Q: The target is a PepSY domain-containing protein from Rhizobiaceae: MRLTTTGLLAASLLALTVPALADTTKAPTRKTLEQVANELSAKGYTIREIEMDDGHFEAKIVDTKNVVSEAKIDGYTGEILRLERED

The starting binder is a nanobody, numbered sequentially along its chain: EVQLVESGGGLVQPGGSLRLSCAASGFTFSNSWMSWVRQAPGKGLEWIGRITSGGNTNYNPSLKSLVTISRDNSKNTLYLQMNSLRAEDTATYYCAKIQIIRTPNRIIFTPRIYWGQGTTVTVSS

Computed backbone of the complex, before any changes:
Amino acid sequence: MRLTTTGLLAASLLALTVPALADTTKAPTRKTLEQVANELSAKGYTIREIEMDDGHFEAKIVDTKNVVSEAKIDGYTGEILRLERED
Amino acid sequence: EVQLVESGGGLVQPGGSLRLSCAASGFTFSNSWMSWVRQAPGKGLEWIGRITSGGNTNYNPSLKSLVTISRDNSKNTLYLQMNSLRAEDTATYYCAKIQIIRTPNRIIFTPRIYWGQGTTVTVSS
């Protein structure tokens, strides 16, 4: 039997170090005020104010039609969860 | 003290291109949100576009195909590239800084705007 397992073990040991890289993918990090502001601006909103609150952001924004709204934004994904027109 | 100094204006022929610069001092430029605005003779102010601290741009839809805003944070300089210039693009061009108030949990974009002195662009055949 001329096949040796030594080469496979070496490749397997190198492959086993890959799971250690997965340990750097911990729980998602909350977005910063600056990140959310930049993302809202990229969508074309004018921002009046952004506040970080219990797991989310609340923003006062103005669209291209000058409609002022309050937006509730997920603190981790940046998804707009609620958009309520101000009166 | 916030200082904004525009340069690069001058005479250009229709169809030509020009790049304007705005040298900034007296604040942390890399954290700023900046705009370009122009005023044609006898007209009101016309917003050209905005660039965020993160480099995201938004433009006046009527000018979007003609202009590009960029920034170089290492030189504290804002740029406006203009292409395919027309006589109606003759104006004084201003850079502007929006005053932002930051706390650990809030950013407020105030109505205060700091203006440069402007640089004049004349498009004439």

A: All structures and effects described here come from a prediction model, and real binding may differ.

Q: The first trial is N56F in the binder. How does it change binding?

A: It is predicted to boost binding. In CDR2, N56 only grazes the target's helix residue N38, whereas phenylalanine rests against it. The broader surface probably helps, although binder N105 loses its packing with target M52. N56F enters the baseline.

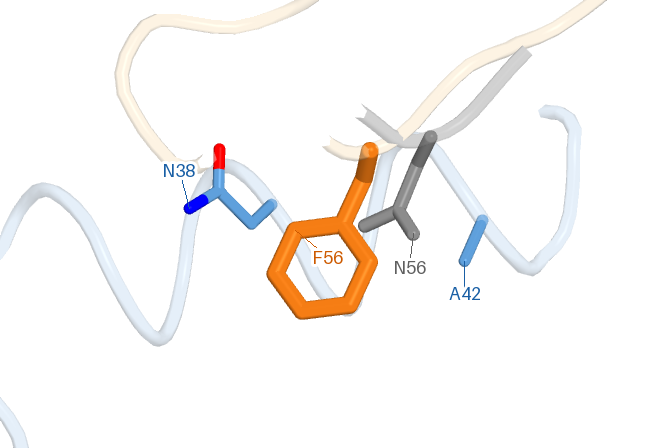
N56F beside target N38 and A42, with the old side chain gray, the new one orange and target residues blue. Each close-up shows one of several predicted models, with close polar atoms joined by dashes; some don't hold up in repeat predictions, and the text doesn't count them.

Q: How would you characterise the effect of I107K?

A: Very unfavourable in the model, so I107 stays. This CDR3 isoleucine lies against target L33 and E34 while its backbone hydrogen-bonds to that of target I50. Lysine yields no reliable complex, plausibly because its charge suits the greasy L33 surface poorly.

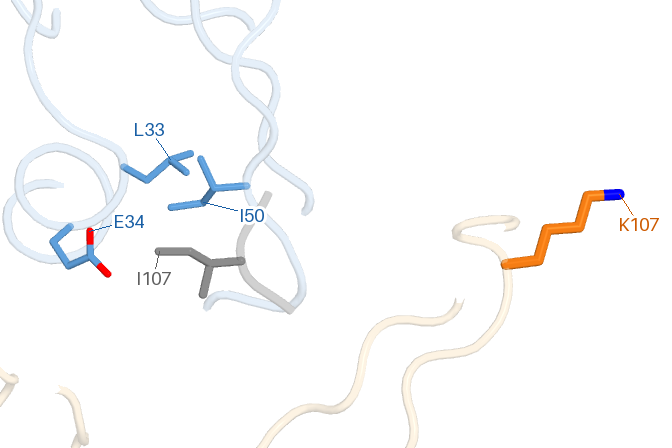
I107K overlaid on the baseline pose, with target L33, E34 and I50.

Q: What does T52V do to binding?

A: It leaves predicted binding about unchanged. T52 in CDR2 hydrogen-bonds to target N38, and the similarly sized valine packs there instead, apparently an even trade. The baseline keeps threonine.

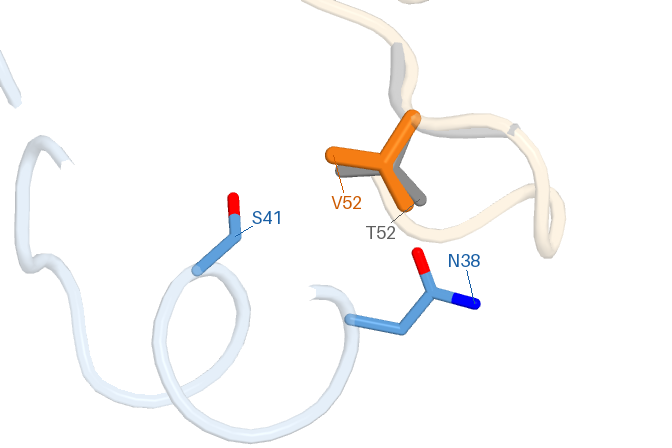
T52V with target N38 and S41, the old binder overlaid on the new pose.

Q: Does R106N reduce binding?

A: Yes, predicted binding falls sharply. R106 in CDR3 forms salt bridges with E49 and E51 on a target strand. With short, neutral asparagine the binder cannot be placed with confidence, suggesting that this acidic patch needs a long, positive partner. R106 stays.

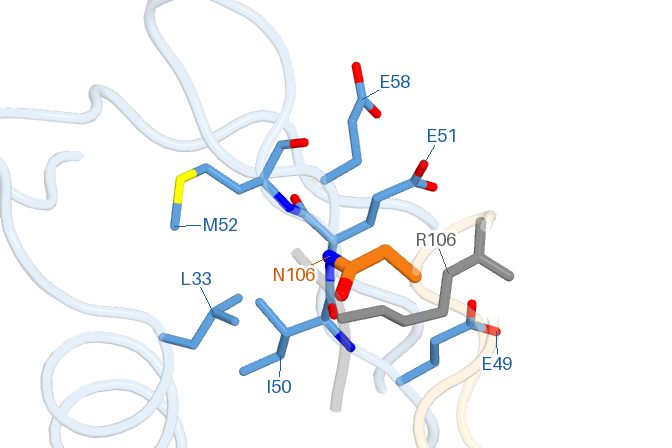
R106N overlaid on the baseline pose, with target L33, E49, I50, E51, M52 and E58.

Q: Could G54E weaken the interaction?

A: Unlikely; it is expected to strengthen it. G54 in CDR2 hardly reaches target N38. Glutamate lies against target T32 and E34, hydrogen-bonding to T32 and making a backbone hydrogen bond with E34. The pose shifts, adding hydrogen bonds from binder W33 and T52 to target E34, and from binder R50 to target N38. These gains seem to outweigh the nearby like charge of E34. G54E joins the baseline.

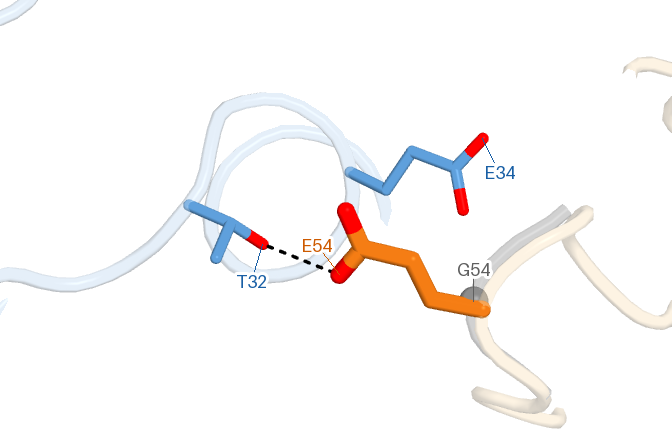
G54E with target T32 and E34, the old binder overlaid on the new pose.

Q: How does W33D change binding?

A: It severely erodes modelled binding. W33 in CDR1 covers target E34 and A37 and hydrogen-bonds to E34. Aspartate gives no dependable pose, probably because it removes the large ring and brings negative charge toward E34. W33 is retained.

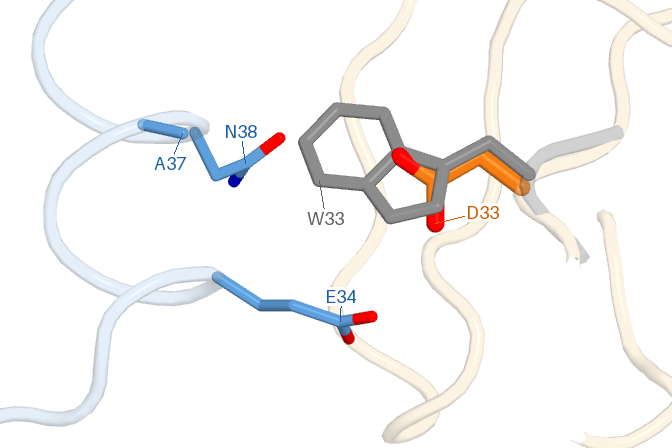
W33D overlaid on the baseline pose, with target E34, A37 and N38.

Q: Characterise the effect of W33K with I108Y.

A: Unfavourable: predicted binding suffers greatly, and neither is kept. In the baseline, W33 meets the target helix and I108 in CDR3 leans on target E49; the variant has no trustworthy arrangement. Losing tryptophan again is a plausible cause, but the substitutions are not separated.

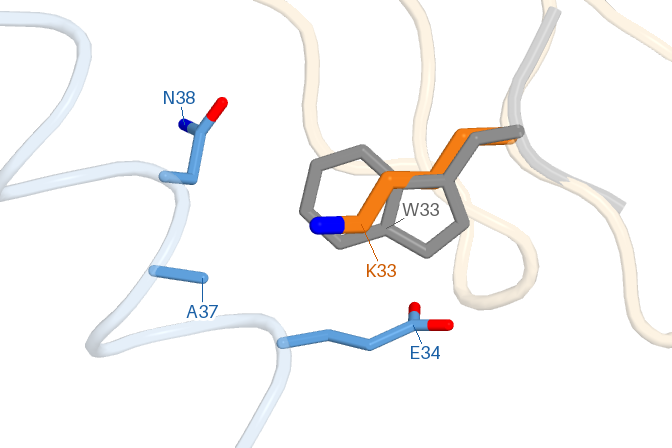
W33K overlaid on the baseline pose, with target E34, A37 and N38.

Q: What do F56N and F109Y do together?

A: They strongly impair predicted binding and are dropped. Binder F56 now contacts target E34, Q35 and N38. F109 in CDR3 sits against target I47 and R48, pairing backbones with R48. The model finds no convincing complex once one ring is removed and the other gains a hydroxyl, and either change could be responsible.

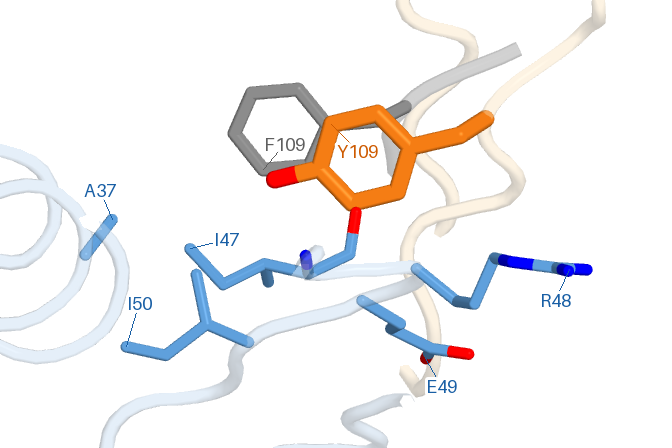
F109Y overlaid on the baseline pose, with target A37, I47, R48, E49 and I50.

Q: Does W33K with T52N reduce binding?

A: Yes, drastically in the prediction, so the baseline stands. Binder W33 and T52 both touch and hydrogen-bond to target E34, and their replacements leave the docking uncertain. Lysine could in principle pair with glutamate, but it seems a poor substitute for the ring. The share due to T52N is unknown.

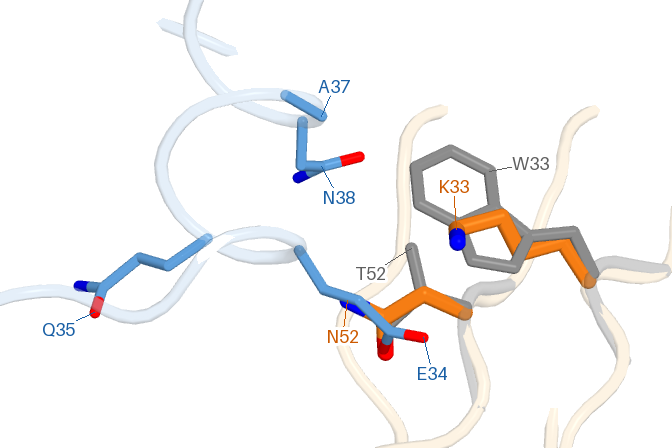
W33K and T52N overlaid on the baseline pose, with target E34, Q35, A37 and N38.

Q: Could S53K with I108V weaken the interaction?

A: Yes, it is expected to weaken it greatly. S53 in CDR2 hydrogen-bonds to target E34, and binder I108 contacts target E49. No reliable pose emerges for the variant. Lysine may be too long for serine's place, or valine too short to cover E49; this trial cannot say which. Neither carries forward.

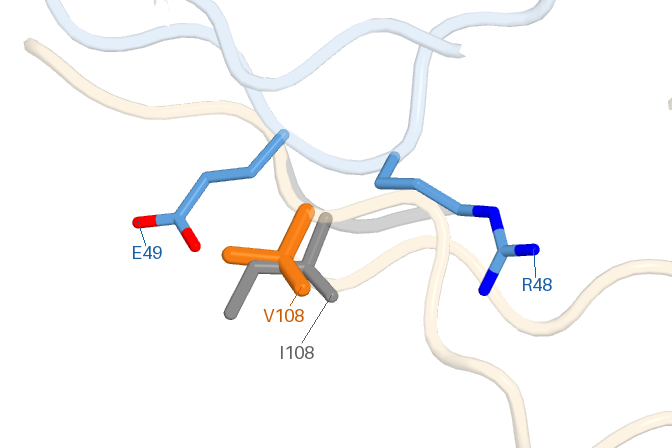
I108V with target R48 and E49.

Q: How does W33Y change binding?

A: It erodes predicted binding badly. Tyrosine only brushes target E34, losing tryptophan's hydrogen bond there and its contact with target A37. The binder shifts, its R50 loses the bond to target N38, and its T52 lets go of E34. An aromatic ring alone appears insufficient, so W33 remains.

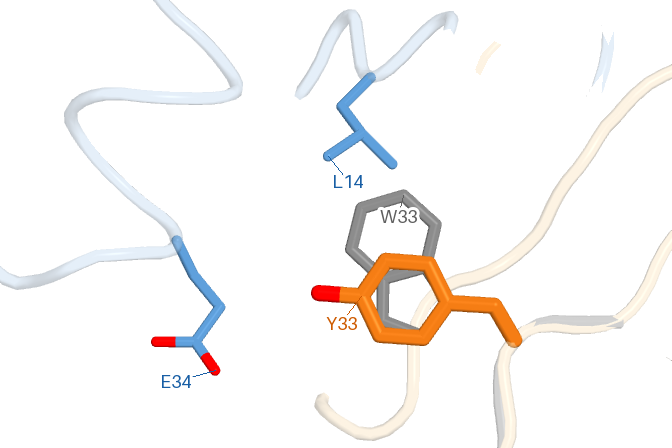
W33Y with target L14 and E34, the old binder overlaid on the new pose.

Q: How would you describe the effect of I107V?

A: Strongly unfavourable for modelled binding, and I107 stays. Valine is just one carbon smaller and keeps both the packing against target L33 and the backbone bond with target I50. The contacts do not explain so large a loss.

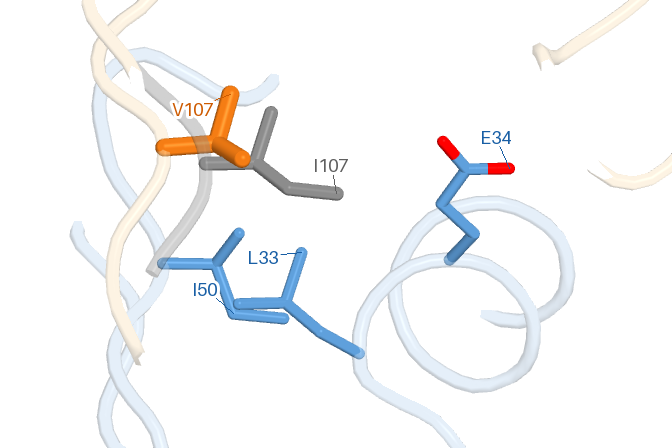
I107V with target L33, E34 and I50.

Q: What does F56N do by itself?

A: It impairs predicted binding, so F56 is kept. Phenylalanine spans target E34, Q35 and N38, while asparagine, in a shifted pose, holds only N38. The loss is milder than when F109Y accompanies it, which suggests that the tyrosine adds harm in that pair.

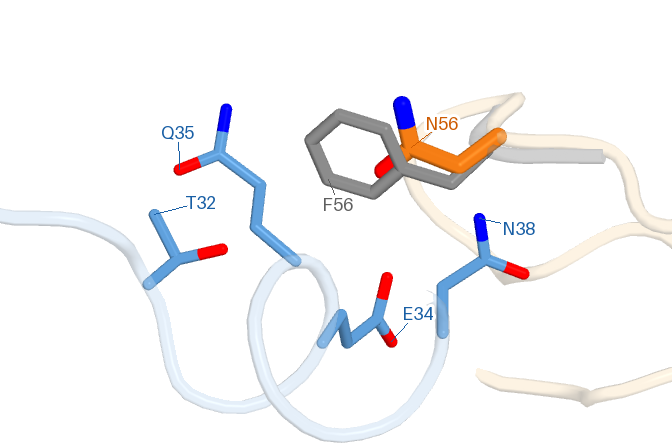
F56N with target T32, E34, Q35 and N38.

Q: Does I107K reduce binding on the present baseline?

A: Yes, the predicted loss is again large. Isoleucine's contact with target L33 and backbone bond with target I50 give way to an uncertain placement. The gains from G54E apparently cannot compensate for a charge here, and the baseline is unchanged.

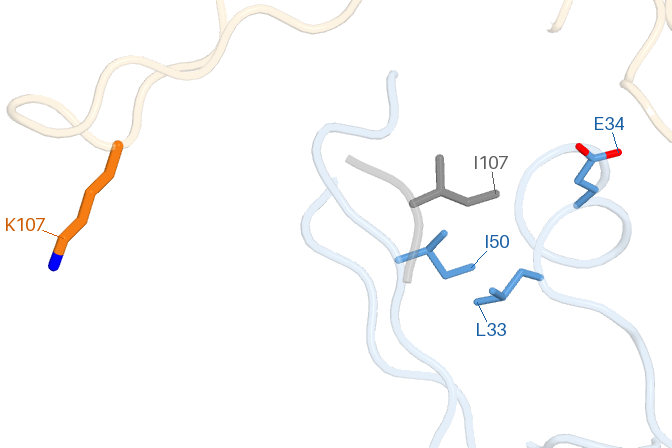
I107K overlaid on the baseline pose, with target L33, E34 and I50.

Q: Could E54F with I98R weaken the interaction?

A: Unlikely; the pair is predicted to strengthen it. Binder F54 leaves target T32 to lie along E34, Q35 and N38, with a backbone hydrogen bond to N38. As the pose shifts, binder W33 gives up target E34 for N38, S41 and I47, and binder R50 loses its bond to N38. Position 98 in CDR3 has no lasting target contact before or after. Better helix coverage and relief of charge repulsion may explain the gain, but neither substitution is isolated. Both enter the baseline.

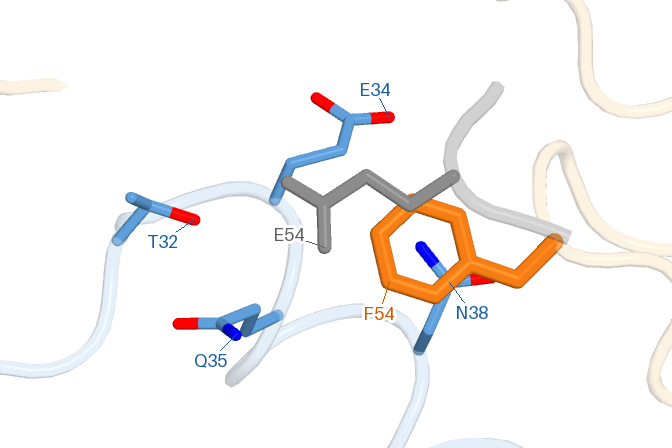
E54F with target T32, E34, Q35 and N38.

Q: Briefly, how does I107N change binding?

A: It erodes computed binding heavily and is discarded. Isoleucine still meets target L33 and pairs backbones with target I50, whereas asparagine gives no credible complex. Together with lysine and valine, this suggests that the site needs both hydrophobicity and isoleucine's size or shape.

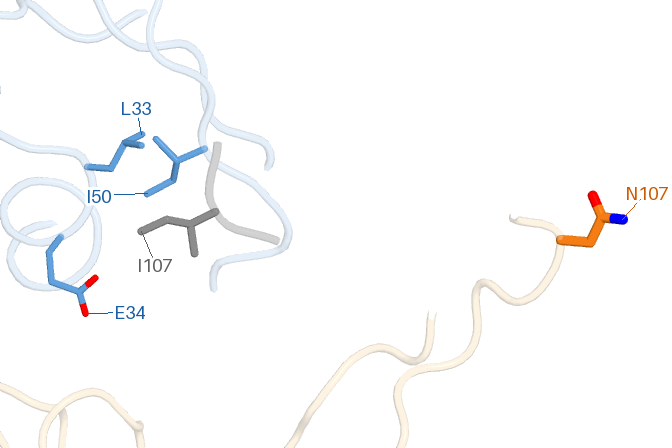
I107N overlaid on the baseline pose, with target L33, E34 and I50.

Q: Characterise the effect of S53V.

A: Unfavourable: predicted binding suffers severely. Binder S53 hydrogen-bonds to target E34 and N38, but valine lacks a hydroxyl and merely skims them. The pose moves, costing binder F54 its backbone bond to N38 and binder F56 its contact with target A42. The small polar side chain seems to seat CDR2, and it stays.

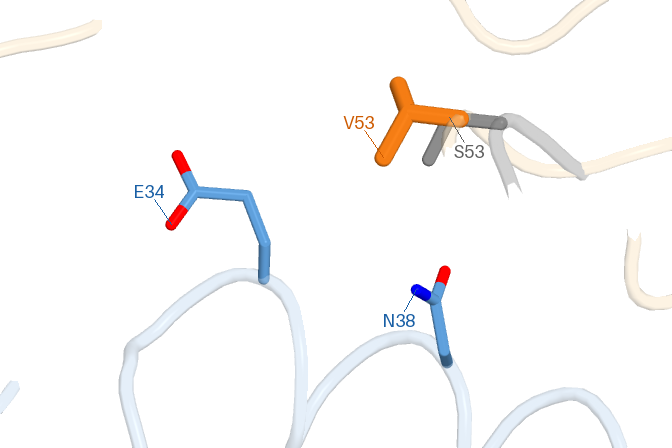
S53V with target E34 and N38.

Q: What does P104W do to binding?

A: It leaves modelled binding essentially unchanged. Proline and tryptophan at this CDR3 position both make only glancing contact with target L33 and M52, so the extra bulk seems to find little to grip. P104 remains.

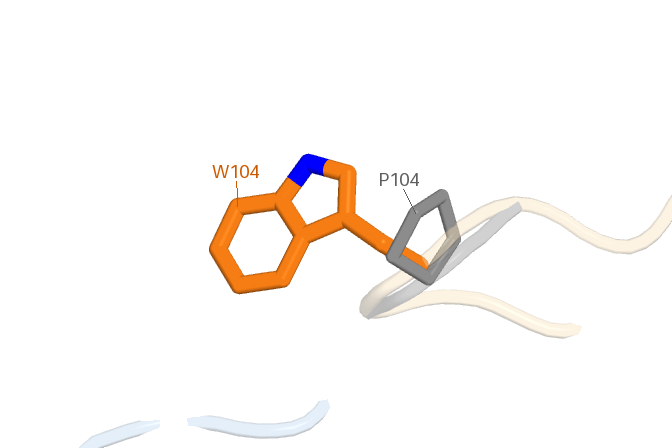
P104W, with no target residue close enough to be drawn.

Q: Which design is best overall?

A: The one carrying G54F, N56F and I98R relative to the start. It has a confidently modelled interface and is predicted to bind far better than the starting nanobody: EVQLVESGGGLVQPGGSLRLSCAASGFTFSNSWMSWVRQAPGKGLEWIGRITSFGFTNYNPSLKSLVTISRDNSKNTLYLQMNSLRAEDTATYYCAKRQIIRTPNRIIFTPRIYWGQGTTVTVSS

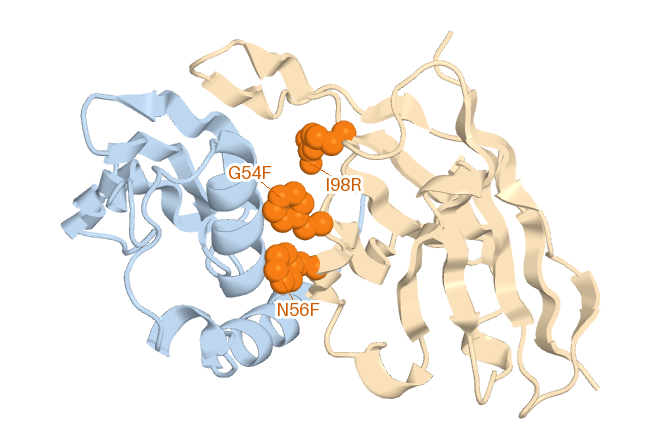
The final complex, with the target pale blue, the binder pale orange and side chains that differ from the start as orange spheres.

Q: What does this target want from a binder?

A: Along the target strand, the predictions favour a CDR3 whose N105, I107 and F109 pair backbones with target M52, I50 and R48. They favour isoleucine at 107 against target L33, arginine at 106 facing target E49 and E51, and probably phenylalanine at 109.

On the target helix, they favour tryptophan at binder position 33 over target A37, N38 and S41, and serine at 53 bonding to target E34 and N38. Phenylalanine suits binder position 56 and, at least alongside R98, position 54. Binder R50 and R102 add polar contacts with target S41 and E34 respectively, though no trial varies them.

Binder positions 52 and 104 tolerate valine and tryptophan respectively, without gain. The predictions argue against replacing the binder's W33, removing the charge of R106 or the hydroxyl of S53, and making I107 smaller, polar or charged.